Biochemist: The target is an Eco47II family restriction endonuclease from Rothia: MHNYGLTWIDNEELYKVTYETFKKPFEKAYDGFDPYNSKNSVDPLGALFYMAALNISFDAWVDIERSRQIGKTLQNAVGTWHQRVLGLAEDWKDKGANGGVFDLESISPIYGYEPYPDKPKTIIAEVKNKFNTIKASDEKALHLKMYEQVSSRGKKSTVAYLIQIIPKDGEKYNKPWVPSKAFETPLVRHIDGYSAYNLVFKHNGALEELYNALPSILKDVIHNLDLKSFAVSEADIIKLANLFKSTY

The starting design is a 69-residue minibinder: MTRREILKEQLGAYQRIFAAVTAEFLSDEGLTDEEIRDYLEEISFAAAQIAELKAQLRRVDNGGDDDDS

Where do they meet?

Structural biologist: The target offers helical residues Leu144, Lys145, Tyr147, Glu148, Ser151 and Ser152, together with loop residues Pro115, Tyr116, Gly154, Lys155, Lys156, Lys181, Phe183 and Thr185. The binder's first helix lies against the helical patch, its connecting loop reaches target Lys156, and its second helix meets target Tyr147, Lys155 and Phe183. All structures and outcomes here are computed and would need checking by experiment.

Biochemist: Call the best design at each stage the template. What does A13L do to the starting one?

Structural biologist: The mutant outperforms it in silico. Ala13, in the binder's first helix, touches only target Leu144, whereas leucine also reaches Glu148. The larger nonpolar side chain probably covers more of this surface, including the carbon stem of the glutamate. A13L is carried forward.

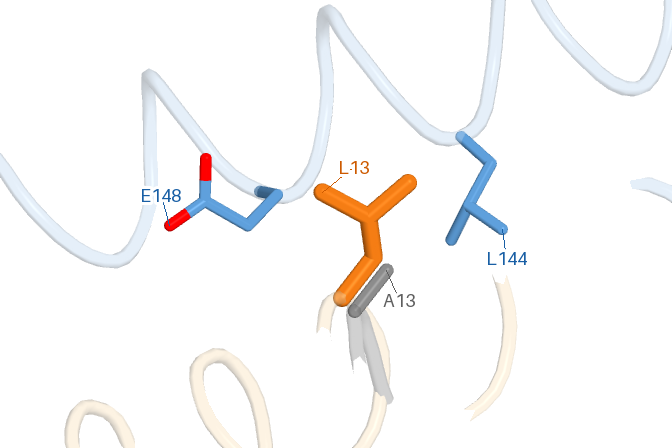
A13L beside target Leu144 and Glu148, with the old side chain gray, the new one orange and target residues blue. Dashes in these pictures mark polar contacts in a single prediction; some don't hold up in repeat predictions, and the text doesn't count them.

Biochemist: What about E42H/F45Y/L53T?

Structural biologist: It outperforms the template in silico. All three replacements lie in the binder's second helix. Glu42 hydrogen-bonds to target Tyr147, rests against Lys155 and Phe183, and forms a salt bridge with that lysine. His42 trades the bridge for a hydrogen bond, keeps the other contacts and adds packing against Tyr147 and Thr185. Binder Tyr45 touches target Tyr147 as well as Phe183, while position 53 has no steady contact before or after. Binder Glu24 and Asp28 also engage the target's Gly154 to Lys156 stretch more fully.

A polar ring plausibly suits the aromatic surroundings of position 42, but this mutant cannot apportion credit. All three replacements enter the template.

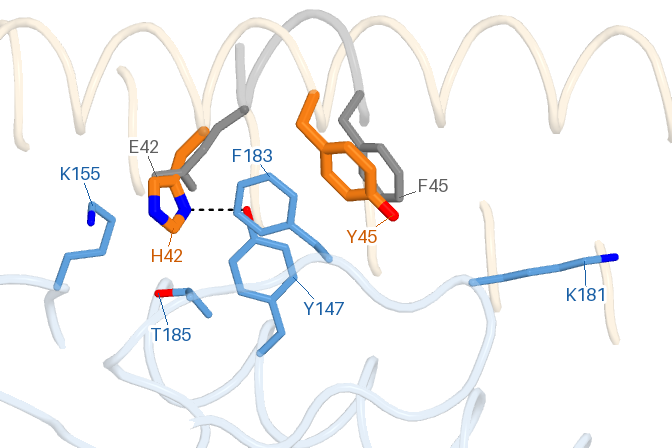
E42H and F45Y with target Tyr147, Lys155, Lys181, Phe183 and Thr185.

Biochemist: And reversing one of them, with Y45F?

Structural biologist: That comes out about level with the template, so Tyr45 stays. Either ring lies against target Tyr147 and Phe183, suggesting that the hydroxyl is dispensable. His42 becomes the likeliest source of the earlier gain, although it has not been separated from Thr53.

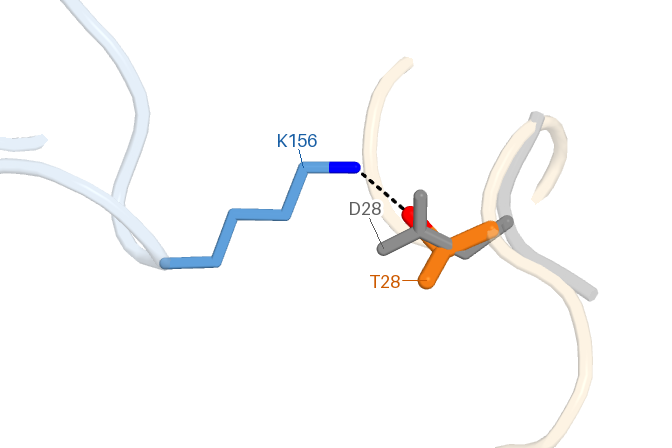
Y45F near target Tyr147, Lys181 and Phe183.

Biochemist: How does D28T fare in the binder's loop?

Structural biologist: It roughly matches the template and is not kept. Asp28 leans on target Lys156 and pairs with its charge, while threonine offers a hydrogen bond instead. A neutral polar partner appears sufficient for this lysine.

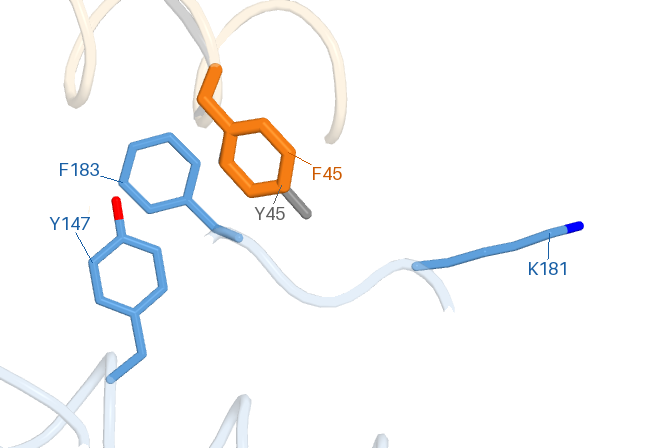
D28T next to target Lys156.

Biochemist: Suppose it comes as part of I6E/D28T/E41I?

Structural biologist: Again there is no appreciable change, and the template stands. Thr28 hydrogen-bonds to target Lys156, and position 6 in the first helix has no lasting contact as either residue. In the second helix, isoleucine at 41 touches target Phe183 as glutamate does, so the charge there seems unnecessary. Binder Val21 picks up a contact with target Ser151, without a net benefit.

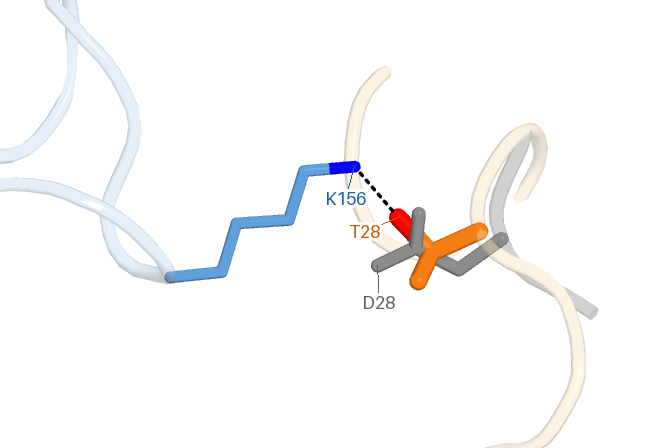
D28T from I6E/D28T/E41I, with target Lys156.

Biochemist: What happens with V21Y/Y39W/H42E?

Structural biologist: This mutant underperforms badly in silico and cannot be placed reliably on the target. In the template, Val21 of the first helix and Tyr39 and His42 of the second all meet target Lys155, with Tyr39 also touching Tyr116 and Lys156. Bulkier residues may crowd that region just as the histidine ring is removed, but there are no dependable new contacts to confirm it.

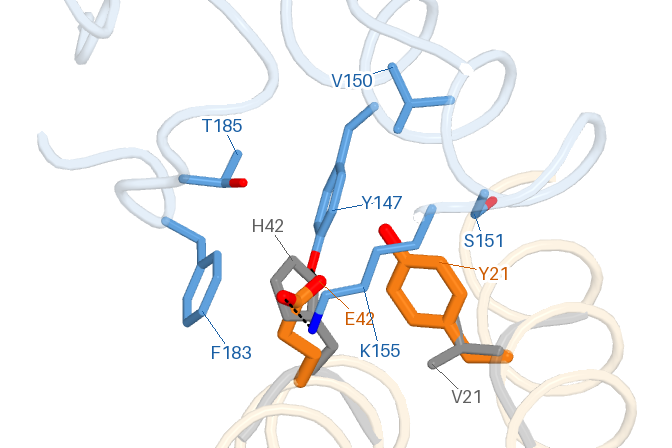
H42E and V21Y with target Tyr147, Val150, Ser151, Lys155, Phe183 and Thr185.

Biochemist: And Q10L/E35V/Y45Q?

Structural biologist: In silico, it underperforms the template by a wide margin. Gln10 in the first helix rests on target Leu144, which leucine only grazes. Val35 in the second helix preserves the glutamate's contact with target Tyr116, while Gln45 keeps Phe183 but loses Tyr147. Elsewhere, binder Ile17 exchanges target Ser151 for Leu144, binder Glu41 leaves Phe183, and the salt bridge from binder Glu9 to target Lys145 disappears. Since phenylalanine is tolerated at 45, losing the ring is a plausible cause, though the other replacements may contribute.

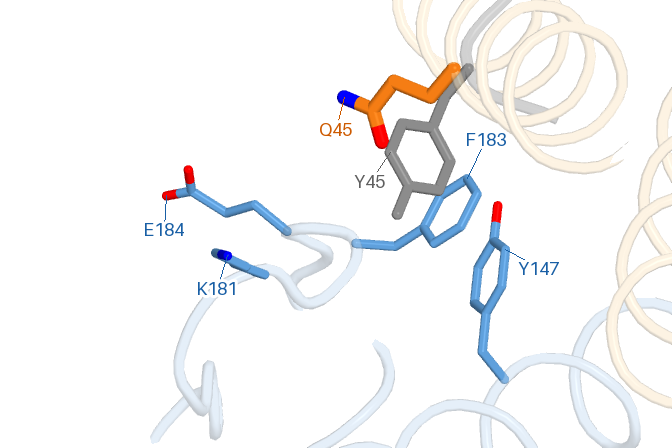
Y45Q beside target Tyr147, Lys181, Phe183 and Glu184.

Biochemist: L13A/H42E/Y45F restores three starting residues. How does it compare?

Structural biologist: It underperforms heavily in silico. Ala13 gives up target Glu148, Glu42 regains the Lys155 salt bridge but loses packing against Tyr147 and Thr185, and Phe45 here touches only Phe183. The binder also loses the Glu9 bridge to target Lys145, along with the Asp38 bridge and Tyr39 contact to Lys155. Y45F alone is neutral, which points toward positions 13 and 42. Thr53 is still present and evidently cannot sustain the gains alone.

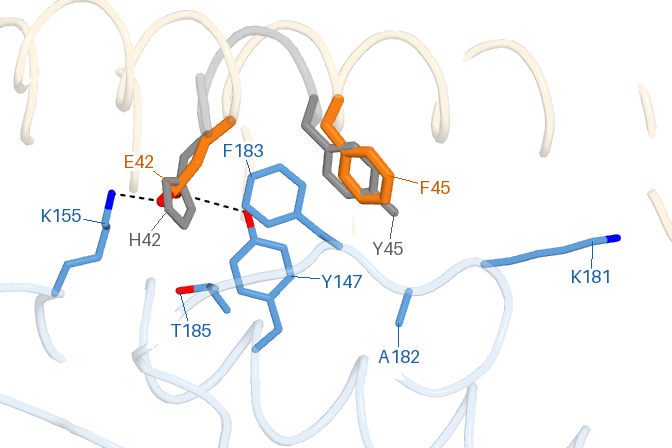
H42E and Y45F among target residues including Tyr147, Lys155, Phe183 and Thr185.

Biochemist: What is predicted for I17A/D38E/H42E?

Structural biologist: It underperforms the template sharply in silico. Ile17, in the first helix, spans target Tyr147, Glu148 and Ser151, but alanine reaches only Tyr147. Asp38, in the second, touches target Pro115, hydrogen-bonds to Tyr116 and forms a salt bridge with Lys155. Glu38 holds none of these despite its identical charge, so length seems to matter. Glu42 pairs with Lys155 but loses Thr185, and binder Glu24, Asp28 and Tyr39 each shed some packing. Any of the three replacements could share the blame.

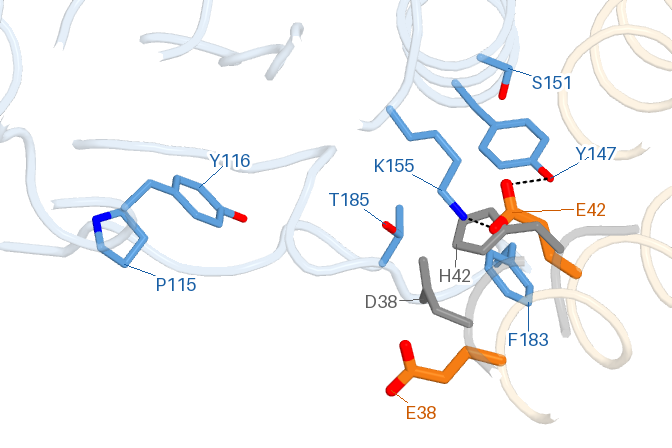
H42E and D38E with target residues including Pro115, Tyr116, Tyr147, Lys155 and Phe183.

Biochemist: How about D28L/Y39Q/H42N?

Structural biologist: That mutant greatly underperforms in silico, with no trustworthy binding arrangement. Leucine cannot offer target Lys156 the polar partner that aspartate or threonine provides. The amides at 39 and 42 can still form hydrogen bonds, but lack the rings that lie against target Tyr116, Lys155 and Phe183. Both explanations are reasonable, and neither is isolated.

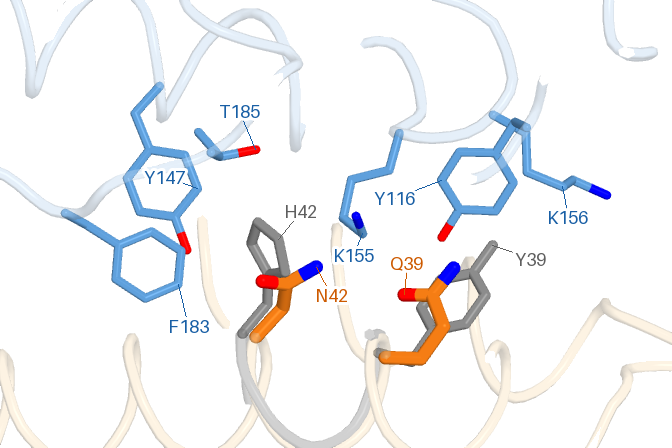
H42N and Y39Q laid onto the template's pose, with target Tyr116, Tyr147, Lys155, Lys156, Phe183 and Thr185.

Biochemist: What does I17K do by itself?

Structural biologist: It underperforms severely in silico, and the binder no longer has a convincing placement. Here a single replacement is responsible. Isoleucine supplies a branched, nonpolar surface against target Tyr147, Glu148 and Ser151. Lysine might seem a partner for Glu148, but burying its charge in that packed spot probably costs more than an ion pair could return.

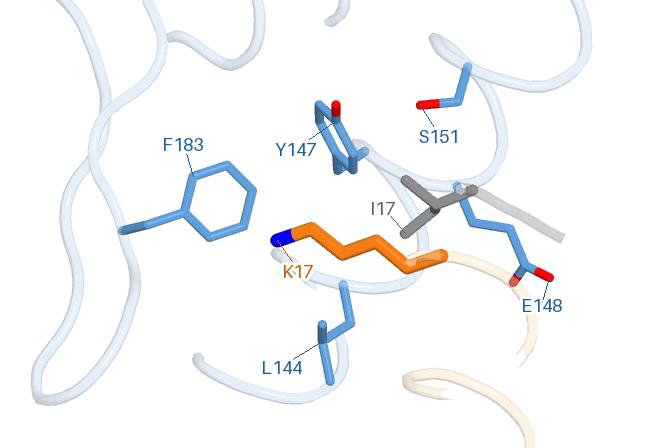
I17K with target Leu144, Tyr147, Glu148, Ser151 and Phe183.

Biochemist: And D28Y/E35V/H42W?

Structural biologist: By a large margin, it underperforms in silico, and its position on the target is too uncertain to read contacts from. Tryptophan may be too big for the place His42 occupies among target Tyr147, Lys155, Phe183 and Thr185. However, the binder also exchanges the acids that meet target Lys156 and Tyr116, so bulk at 42 is only one candidate.

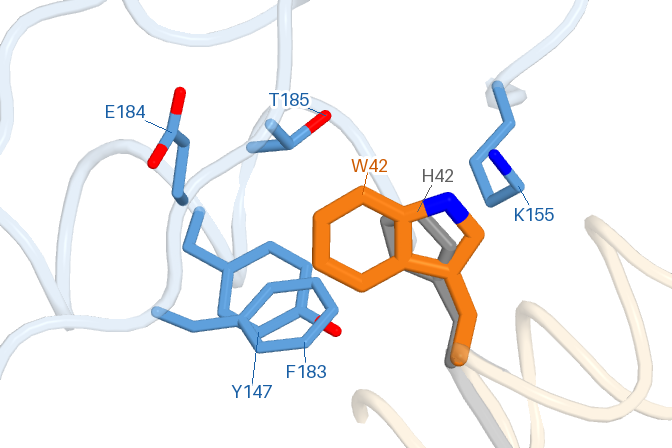
H42W superimposed on the template's pose, with target Tyr147, Lys155, Phe183, Glu184 and Thr185.

Biochemist: Where does L13A/H42D/Y45F land?

Structural biologist: It underperforms the template in silico, though less than its Glu42 counterpart. Ala13 again loses target Glu148, and binder Glu9 loses Lys145. Asp42 hydrogen-bonds to target Tyr147 and pairs with Lys155, but lacks histidine's packing against Tyr147 and Thr185. Phe45 keeps both Tyr147 and Phe183 this time, which may explain why the shorter acid costs less.

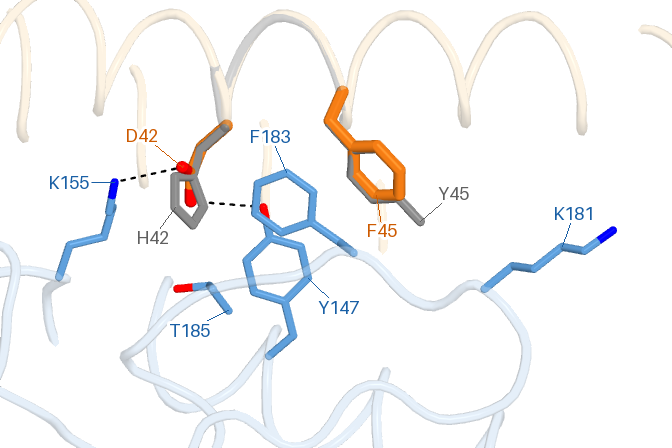
H42D and Y45F beside target Tyr147, Lys155, Lys181, Phe183 and Thr185.

Biochemist: What comes of R16P/E24Q/D38N?

Structural biologist: The mutant underperforms drastically in silico and yields no reliable complex. In the template, Arg16 of the first helix forms a salt bridge with target Glu148. Proline removes that charge and may distort the helix. Binder Glu24 hydrogen-bonds to the backbone of target Lys155 and Lys156, and Asp38 pairs with the Lys155 side chain, roles that neutral amides may fill less well. The individual effects cannot be separated.

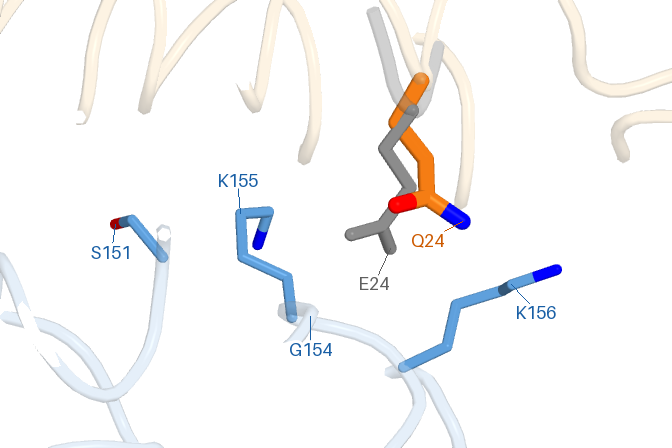
E24Q laid onto the template's pose, with target Ser151, Gly154, Lys155 and Lys156.

Biochemist: And D28T/E41I/L57I?

Structural biologist: It is on a par with the template, which remains unchanged. Thr28 again swaps the salt bridge to target Lys156 for a hydrogen bond, and Ile41 maintains the contact with Phe183. Position 57, in the second helix, makes no steady contact with either side chain.

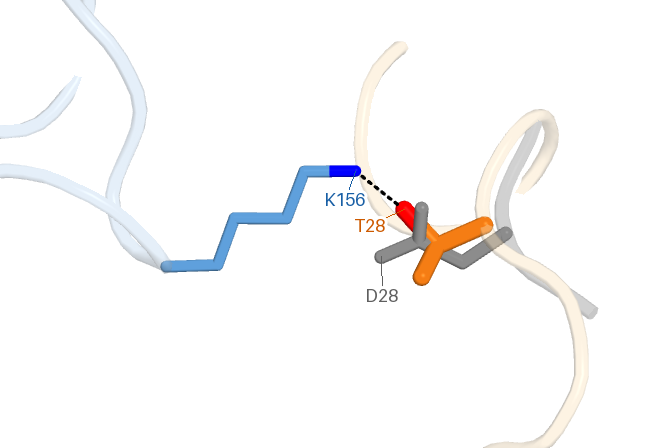
D28T from D28T/E41I/L57I, with target Lys156.

Biochemist: Which design is best overall?

Structural biologist: The one carrying A13L/E42H/F45Y/L53T, which far outperforms the start in silico and has a confidently predicted interface: MTRREILKEQLGLYQRIFAAVTAEFLSDEGLTDEEIRDYLEHISYAAAQIAETKAQLRRVDNGGDDDDS

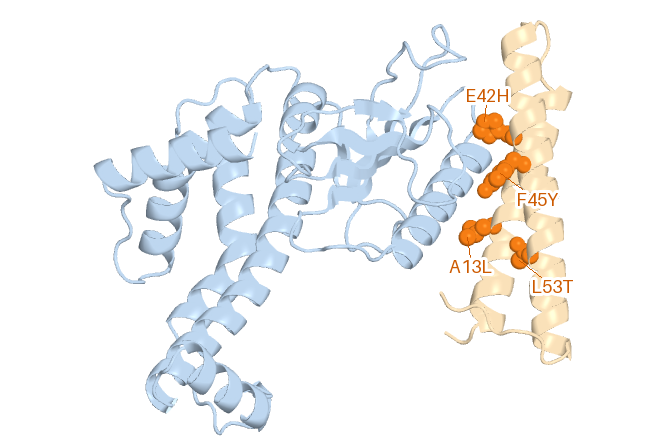
The whole final complex, with the target pale blue, the binder pale orange and side chains that differ from the start as orange spheres.

Biochemist: So what does this target want from a binder?

Structural biologist: On the binder's first helix, the predictions favor nonpolar Leu13 and Ile17 against the target patch of Leu144, Tyr147, Glu148 and Ser151, flanked by salt bridges from binder Glu9 and Arg16. On the second, they favor histidine at 42, combining hydrogen bonds with packing around target Tyr147 and Lys155, and either tyrosine or phenylalanine at 45 against Tyr147 and Phe183. Binder Glu24, Asp38 and Tyr39 supply acids and an aromatic ring around the target's Lys155 loop, although the evidence for them, as for His42, comes from combined replacements. Position 28 accepts aspartate or threonine, and 41 glutamate or isoleucine.

The clearest thing to avoid is lysine at 17. More tentatively, the predictions also disfavor shrinking that side chain, putting proline at 16, lengthening or neutralizing Asp38, adding bulk around target Lys155, placing an acid at 42 or losing the ring at 45.